Side-chain swaps in a nanobody against an Erysipelotrichaceae DUF739 family protein

The starting design is a 116-residue nanobody (VHH) that sits against a mostly helical patch of a DUF739 family protein from Erysipelotrichaceae, using all three CDRs and part of its framework. The structures and the direction of every binding change are computed, and none has been checked by experiment.

Target (possibly one domain of the protein): MTDTLKFKALIVEKQSSQLKLAKMLGMSLQTLSLKIHNKREFKVGEIAKIQEIYGISNERRDEIFFAKNVQK

Starting nanobody: QVQLQESGGGLVQAGGSLRLSCAASGNTSGIDFMGWYRQAPGKEREFVAGIDSRGTEYADSVKGRFTISRDNAKNTVYLQMNSLKPEDTAVYYCAALAPDEEYPYWGQGTQVTVSS

Predicted complex (target, then binder):
Amino acid sequence: MTDTLKFKALIVEKQSSQLKLAKMLGMSLQTLSLKIHNKREFKVGEIAKIQEIYGISNERRDEIFFAKNVQK
Amino acid sequence: QVQLQESGGGLVQAGGSLRLSCAASGNTSGIDFMGWYRQAPGKEREFVAGIDSRGTEYADSVKGRFTISRDNAKNTVYLQMNSLKPEDTAVYYCAALAPDEEYPYWGQGTQVTVSS
Repeated sequence: MTDTLKFKALIVEKQSSQLKLAKMLGMSLQTLSLKIHNKREFKVGEIAKIQEIYGISNERRDEIFFAKNVQK
Repeated sequence: QVQLQESGGGLVQAGGSLRLSCAASGNTSGIDFMGWYRQAPGKEREFVAGIDSRGTEYADSVKGRFTISRDNAKNTVYLQMNSLKPEDTAVYYCAALAPDEEYPYWGQGTQVTVSS
């Protein structure tokens, strides 16, 4: 489960955008939007690539992509 | 295409309050996230608070003290800062994210100084 607001905040922090990230992941902007908003799941390989692209820690990765509920 | 202008910064005593504003102008229809970031001297810029159509998010260090809100009619985002501490001293930046743009938009920043 992805924390949508934490993800958007991270994208801004990294001077990036959904469009730029979608290109780097080889997916459409529409597909990335579905995944960010929990209408479609991120694959494990996609999460690993995002972590590598943005240089985030395992803890930050888990807070964003492995939230128990969307409340956090 | 989008310009962000922050206002409301200044000098305040510890325990005091300030309200920051960020007015967005230009072609604002594509913005889906707006947020506040801050940078103290010698430190990296850090997330403070963010808002989109679904809700709000806060950094742990400001939860319970700061409130973000948005007036969609004026394309303006506010940060109400209560119970200010000297460690809140920083330049506060407004940012906006449009998903189909290459980069986020940033304002010029507004200085907040909290004296003990």

Numbering is sequential along each chain, with no antibody scheme applied. Binder F33, Y37 and F47 cover the target helix carrying L5, A9 and V12, while binder D32 and D52 form salt bridges with target K8. CDR3 runs along target Q15 to L19. Each design is made from, and compared with, the best so far, called the template.

1. D32E. Binder D32, in CDR1, pairs with target K8. The swap is predicted to be neutral, so the template stays. The longer glutamate keeps the salt bridge, leans on K8 and hydrogen bonds to target Q18, with no evident net benefit.

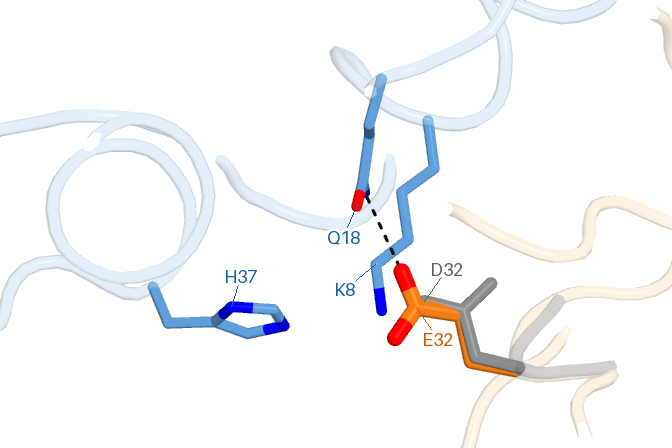
D32E near target K8, Q18 and H37, with the old side chain gray, the new one orange and target residues blue. The close-ups each come from a single predicted structure, whose polar contacts are dashed; the text goes by what most predictions agree on, which may be fewer bonds.

2. D52Q+P104N. Binder D52, in CDR2, touches target L5 and pairs with K8, while CDR3's P104 rests on target V12, Q15 and S16. The prediction is a large loss, and no reliable pose emerges. Removing a charge pair or a rigid, nonpolar ring could each be responsible.

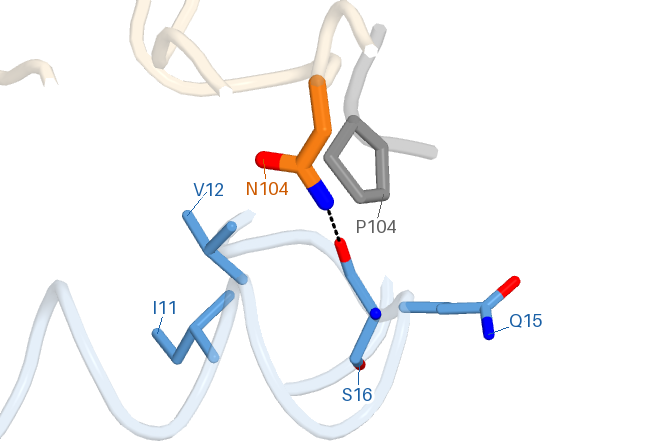
P104N with target I11, V12, Q15 and S16.

3. L97M. In CDR3, L97 lies against target I11, V12 and S17. This swap is expected to enhance affinity and enters the template. Methionine keeps those neighbors and adds target K8 and Q18, probably because its longer, unbranched chain fills the space more fully. Binder D32 also gains a hydrogen bond to target Q18, and binder Y103 meets target K20.

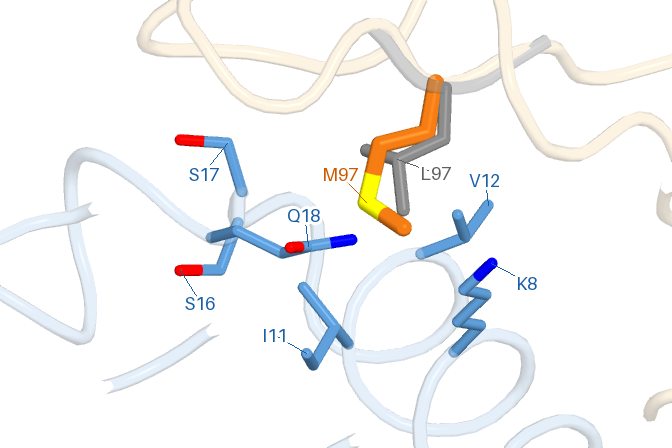
L97M among target K8, I11, V12, S16, S17 and Q18.

4. P99L+D100Y. Binder P99 contacts target Q18 and shares a backbone hydrogen bond with L19, while binder D100 only grazes target L19 and L29. Together the swaps give a predicted gain, and both are carried forward. L99 makes little contact, but Y100 settles against target L29. An aromatic ring plausibly suits that leucine better than a carboxylate, though neither swap was tried alone.

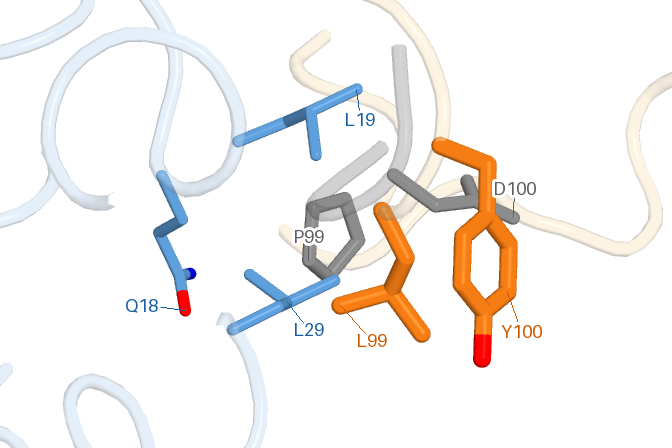
P99L+D100Y beside target Q18, L19 and L29.

5. Y100E. This replaces the binder tyrosine resting on target L29. No real change in affinity is expected, and Y100 stays. Glutamate merely brushes target L19 and L29, so the ring's contact seems dispensable and is a doubtful explanation for the previous gain.

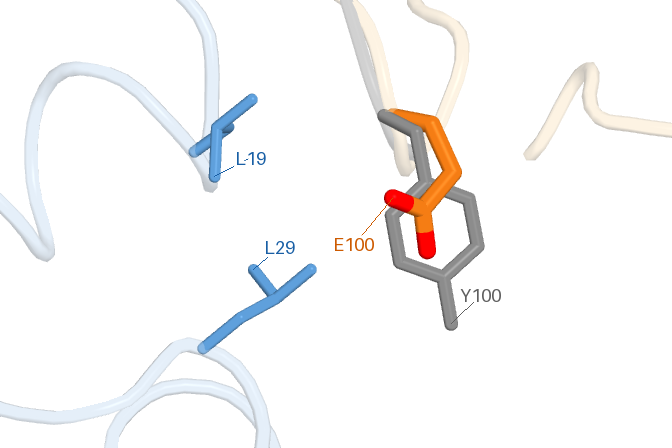
Y100E next to target L19 and L29.

6. D32N+L99D. Binder D32 bonds to target K8 and Q18, whereas L99 sits loosely by target L19 and L29. The pair is predicted to be neutral and is not kept. N32 gives up both interactions for a backbone hydrogen bond with K8, and D99 remains peripheral. Unless the swaps offset each other, the charge at 32 and the leucine at 99 both look optional.

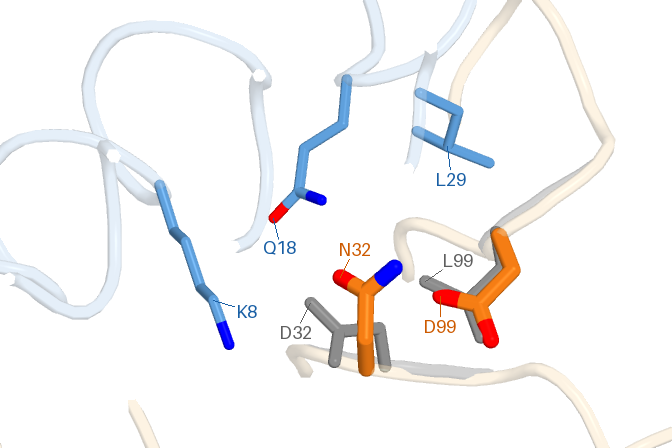
D32N+L99D with target K8, Q18 and L29.

7. D32N+D52Y. Both binder aspartates pair with target K8; D32 also reaches target Q18, and D52 touches L5. Affinity is expected to fall sharply, and the binder cannot be placed with confidence. Since design 6 tolerated D32N, suspicion falls on the bulky tyrosine at 52, or on leaving K8 without either acidic partner.

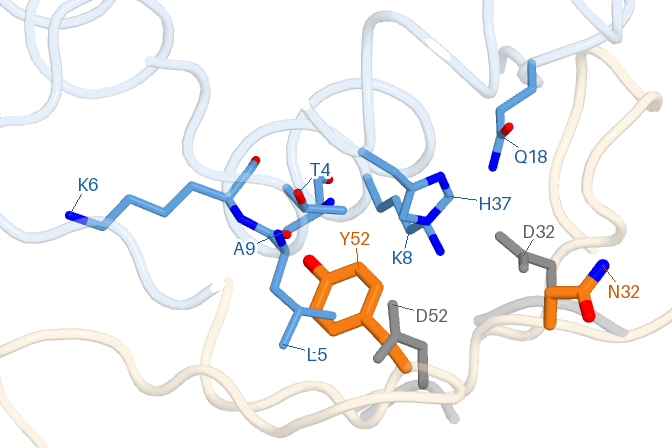
D52Y+D32N laid onto the template's pose, near target L5, K8 and Q18.

8. D32N+P104Q. Binder D32 engages target K8 and Q18, and P104 covers target V12, Q15 and S16. This design is predicted to be strongly deleterious. N32 still hydrogen bonds to both partners, while Q104 bonds to the backbone of target Q15 and S16 but leaves V12. Binder W106 loses target Q15 and Y103 loses K20, despite new contacts elsewhere in CDR3. The proline may be holding its neighbors in position.

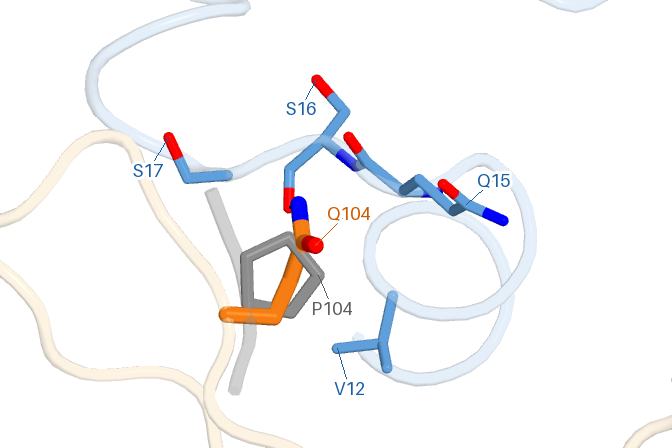
P104Q against target V12, Q15, S16 and S17.

9. R54K. Binder R54, in CDR2, lies against target H37 and hydrogen bonds to it, close to the like charge of target K8. The predicted effect is neutral, leaving the template unchanged. Lysine drops H37 and only skims target K72. Either the H37 contact is worth little, or reduced repulsion makes up for it.

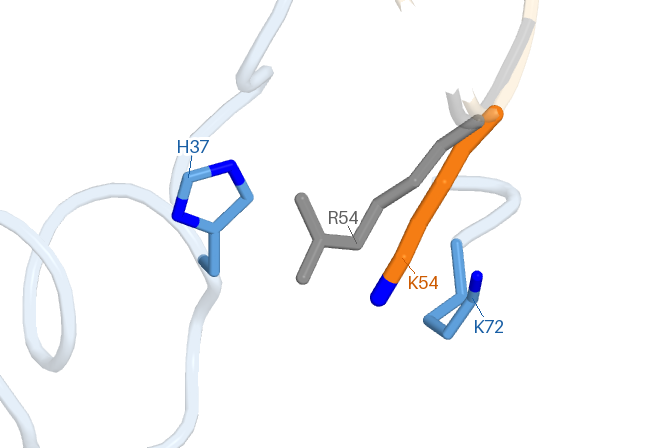
R54K with target H37 and K72.

10. D32G+D52S. These swaps remove both binder salt bridges to target K8, along with the side chains that meet Q18 and L5. A large predicted loss follows, with no dependable pose. Small residues fare as poorly as those in design 7, which suggests that missing charge matters, beyond any crowding.

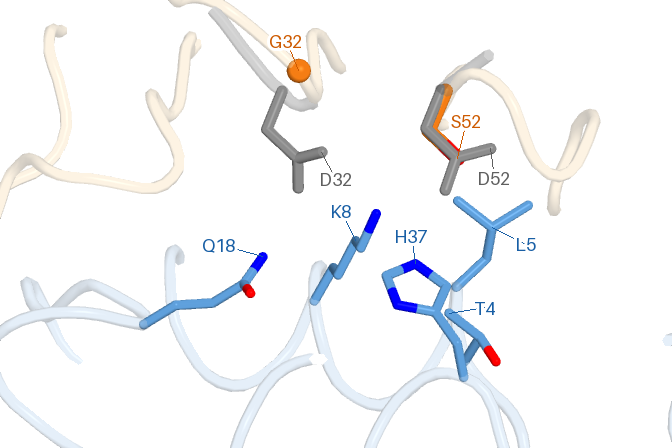
D52S+D32G laid onto the template's pose, near target L5, K8 and Q18.

11. I51P+Y103I. Binder I51 is only marginally in contact with target L5, and Y103 lies on target K20. The combination is expected to reduce affinity greatly. The pose shifts: I103 just brushes target S17, binder D32 loses Q18, and binder D52 abandons target L5 and K8 to pair with K6, near the like-charged D3. Proline may distort the start of CDR2, but the lost tyrosine could also contribute.

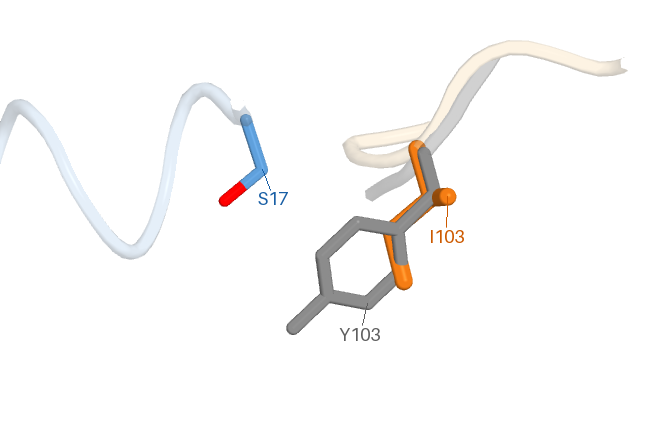
Y103I near target S17, with the old binder laid onto the new pose.

12. D52V+L99M. Binder D52 contacts target L5 and K8, while L99 hardly reaches target L19 and L29. The result is a steep predicted loss. V52 keeps L5 but cannot form the salt bridge, M99 picks up L29, and binder W106 loses target Q15. Position 99 tolerated change in design 6, so the missing carboxylate is the likelier cause, even with D32 still present.

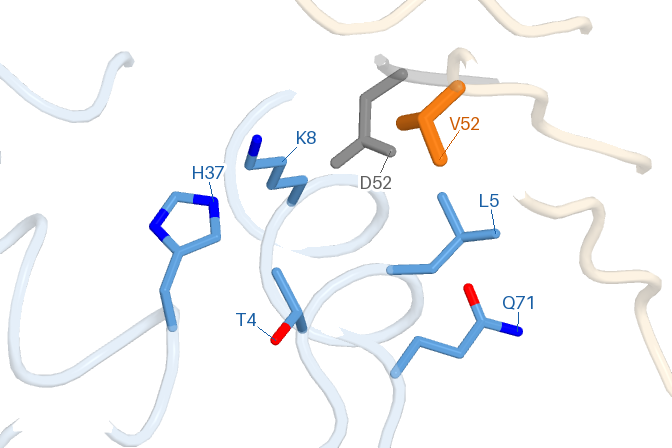
D52V among target T4, L5, K8, H37 and Q71.

13. Y103L+P104R. These adjacent binder residues cover target K20 and the patch of V12, Q15 and S16, respectively. Replacing them is predicted to be highly deleterious and leaves no trustworthy pose. A long, charged arginine seems a poor substitute for a compact ring against valine, though the two effects cannot be separated.

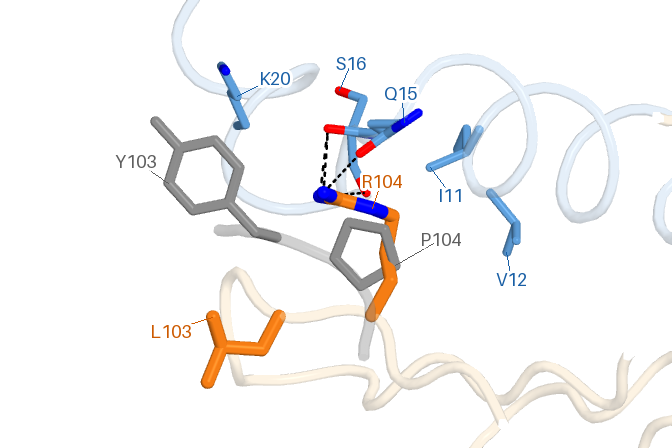
P104R+Y103L with target I11, V12, Q15, S16 and K20.

14. D32N+P104I. Again the binder residues are D32, bonded to target K8 and Q18, and P104, on target V12, Q15 and S16. A large drop in affinity is expected. N32 behaves as in design 8, and I104 touches target V12, S16 and S17. Even so, binder W106 again loses target Q15 and Y103 loses K20. Being nonpolar is apparently not enough at 104, pointing to proline's shape and backbone constraint.

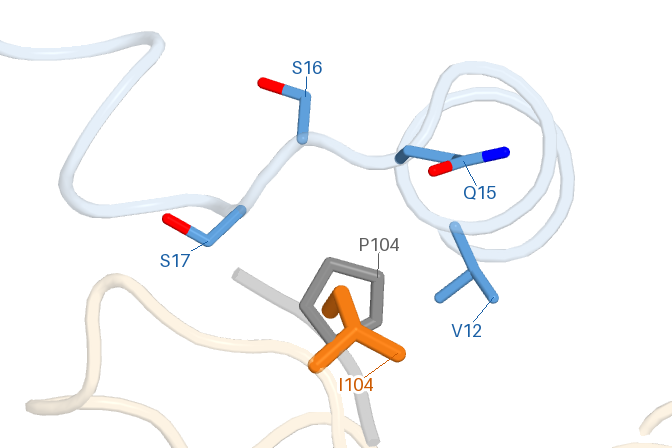
P104I beside target V12, Q15, S16 and S17.

15. M34V+I51F. Binder M34 has no consistent target contact, and I51 only grazes target L5. The pair is predicted to be beneficial and joins the template. The contacts stay the same and do not explain the result. Altered packing inside the nanobody, beneath CDR1 and CDR2, is one possibility.

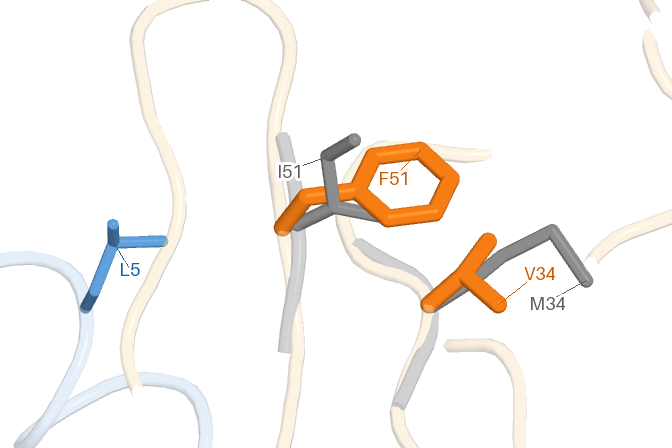
I51F+M34V near target L5.

16. D52K+Y103F. Binder D52 meets target L5 and K8, and Y103 rests on target K20. The swaps bring a severe predicted loss, with no credible pose. Lysine would put a positive charge beside K8, which seems more disruptive than removing tyrosine's hydroxyl, although neither is isolated.

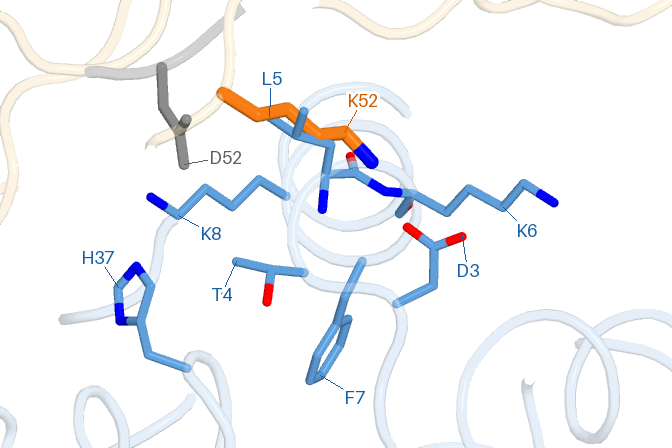
D52K laid onto the template's pose, near target L5, K6 and K8.

The best design overall is design 15, carrying M34V+I51F+L97M+P99L+D100Y. It has a confidently modelled interface and a large predicted gain over the start.

Final nanobody: QVQLQESGGGLVQAGGSLRLSCAASGNTSGIDFVGWYRQAPGKEREFVAGFDSRGTEYADSVKGRFTISRDNAKNTVYLQMNSLKPEDTAVYYCAAMALYEEYPYWGQGTQVTVSS

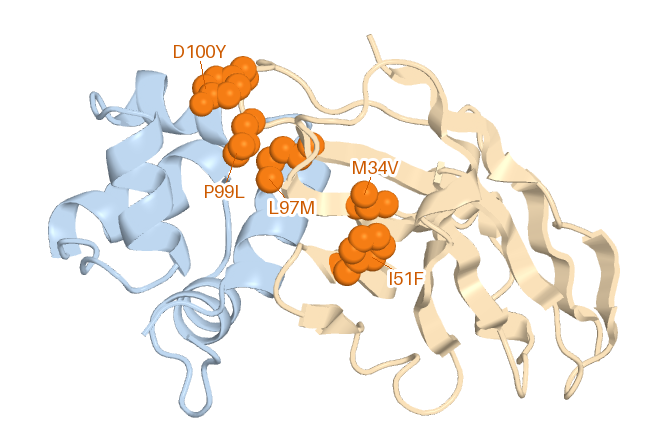
The final complex, with the target pale blue, the binder pale orange and side chains that differ from the start as orange spheres.

The predictions favor a binder that covers the target's L5, A9, I11 and V12 with nonpolar side chains and offers target K8 an acidic partner. Binder F33, Y37, F47 and W106 supply much of that cover, and the backbone of E101 and E102 bonds to target S17, though none of these was varied. Flexible methionine at binder 97 is the one individually supported gain.

They also favor aspartate at binder 52 and proline at 104, and more tentatively tyrosine at 103. Every design replacing one of these shows a large predicted loss, although always alongside a second swap. Binder positions 32, 54, 99 and 100 look more forgiving, and V34 with F51 is favored as a pair. Avoid stripping or reversing the negative charge facing target K8, unseating binder W106 from target Q15, and probably placing proline at binder 51.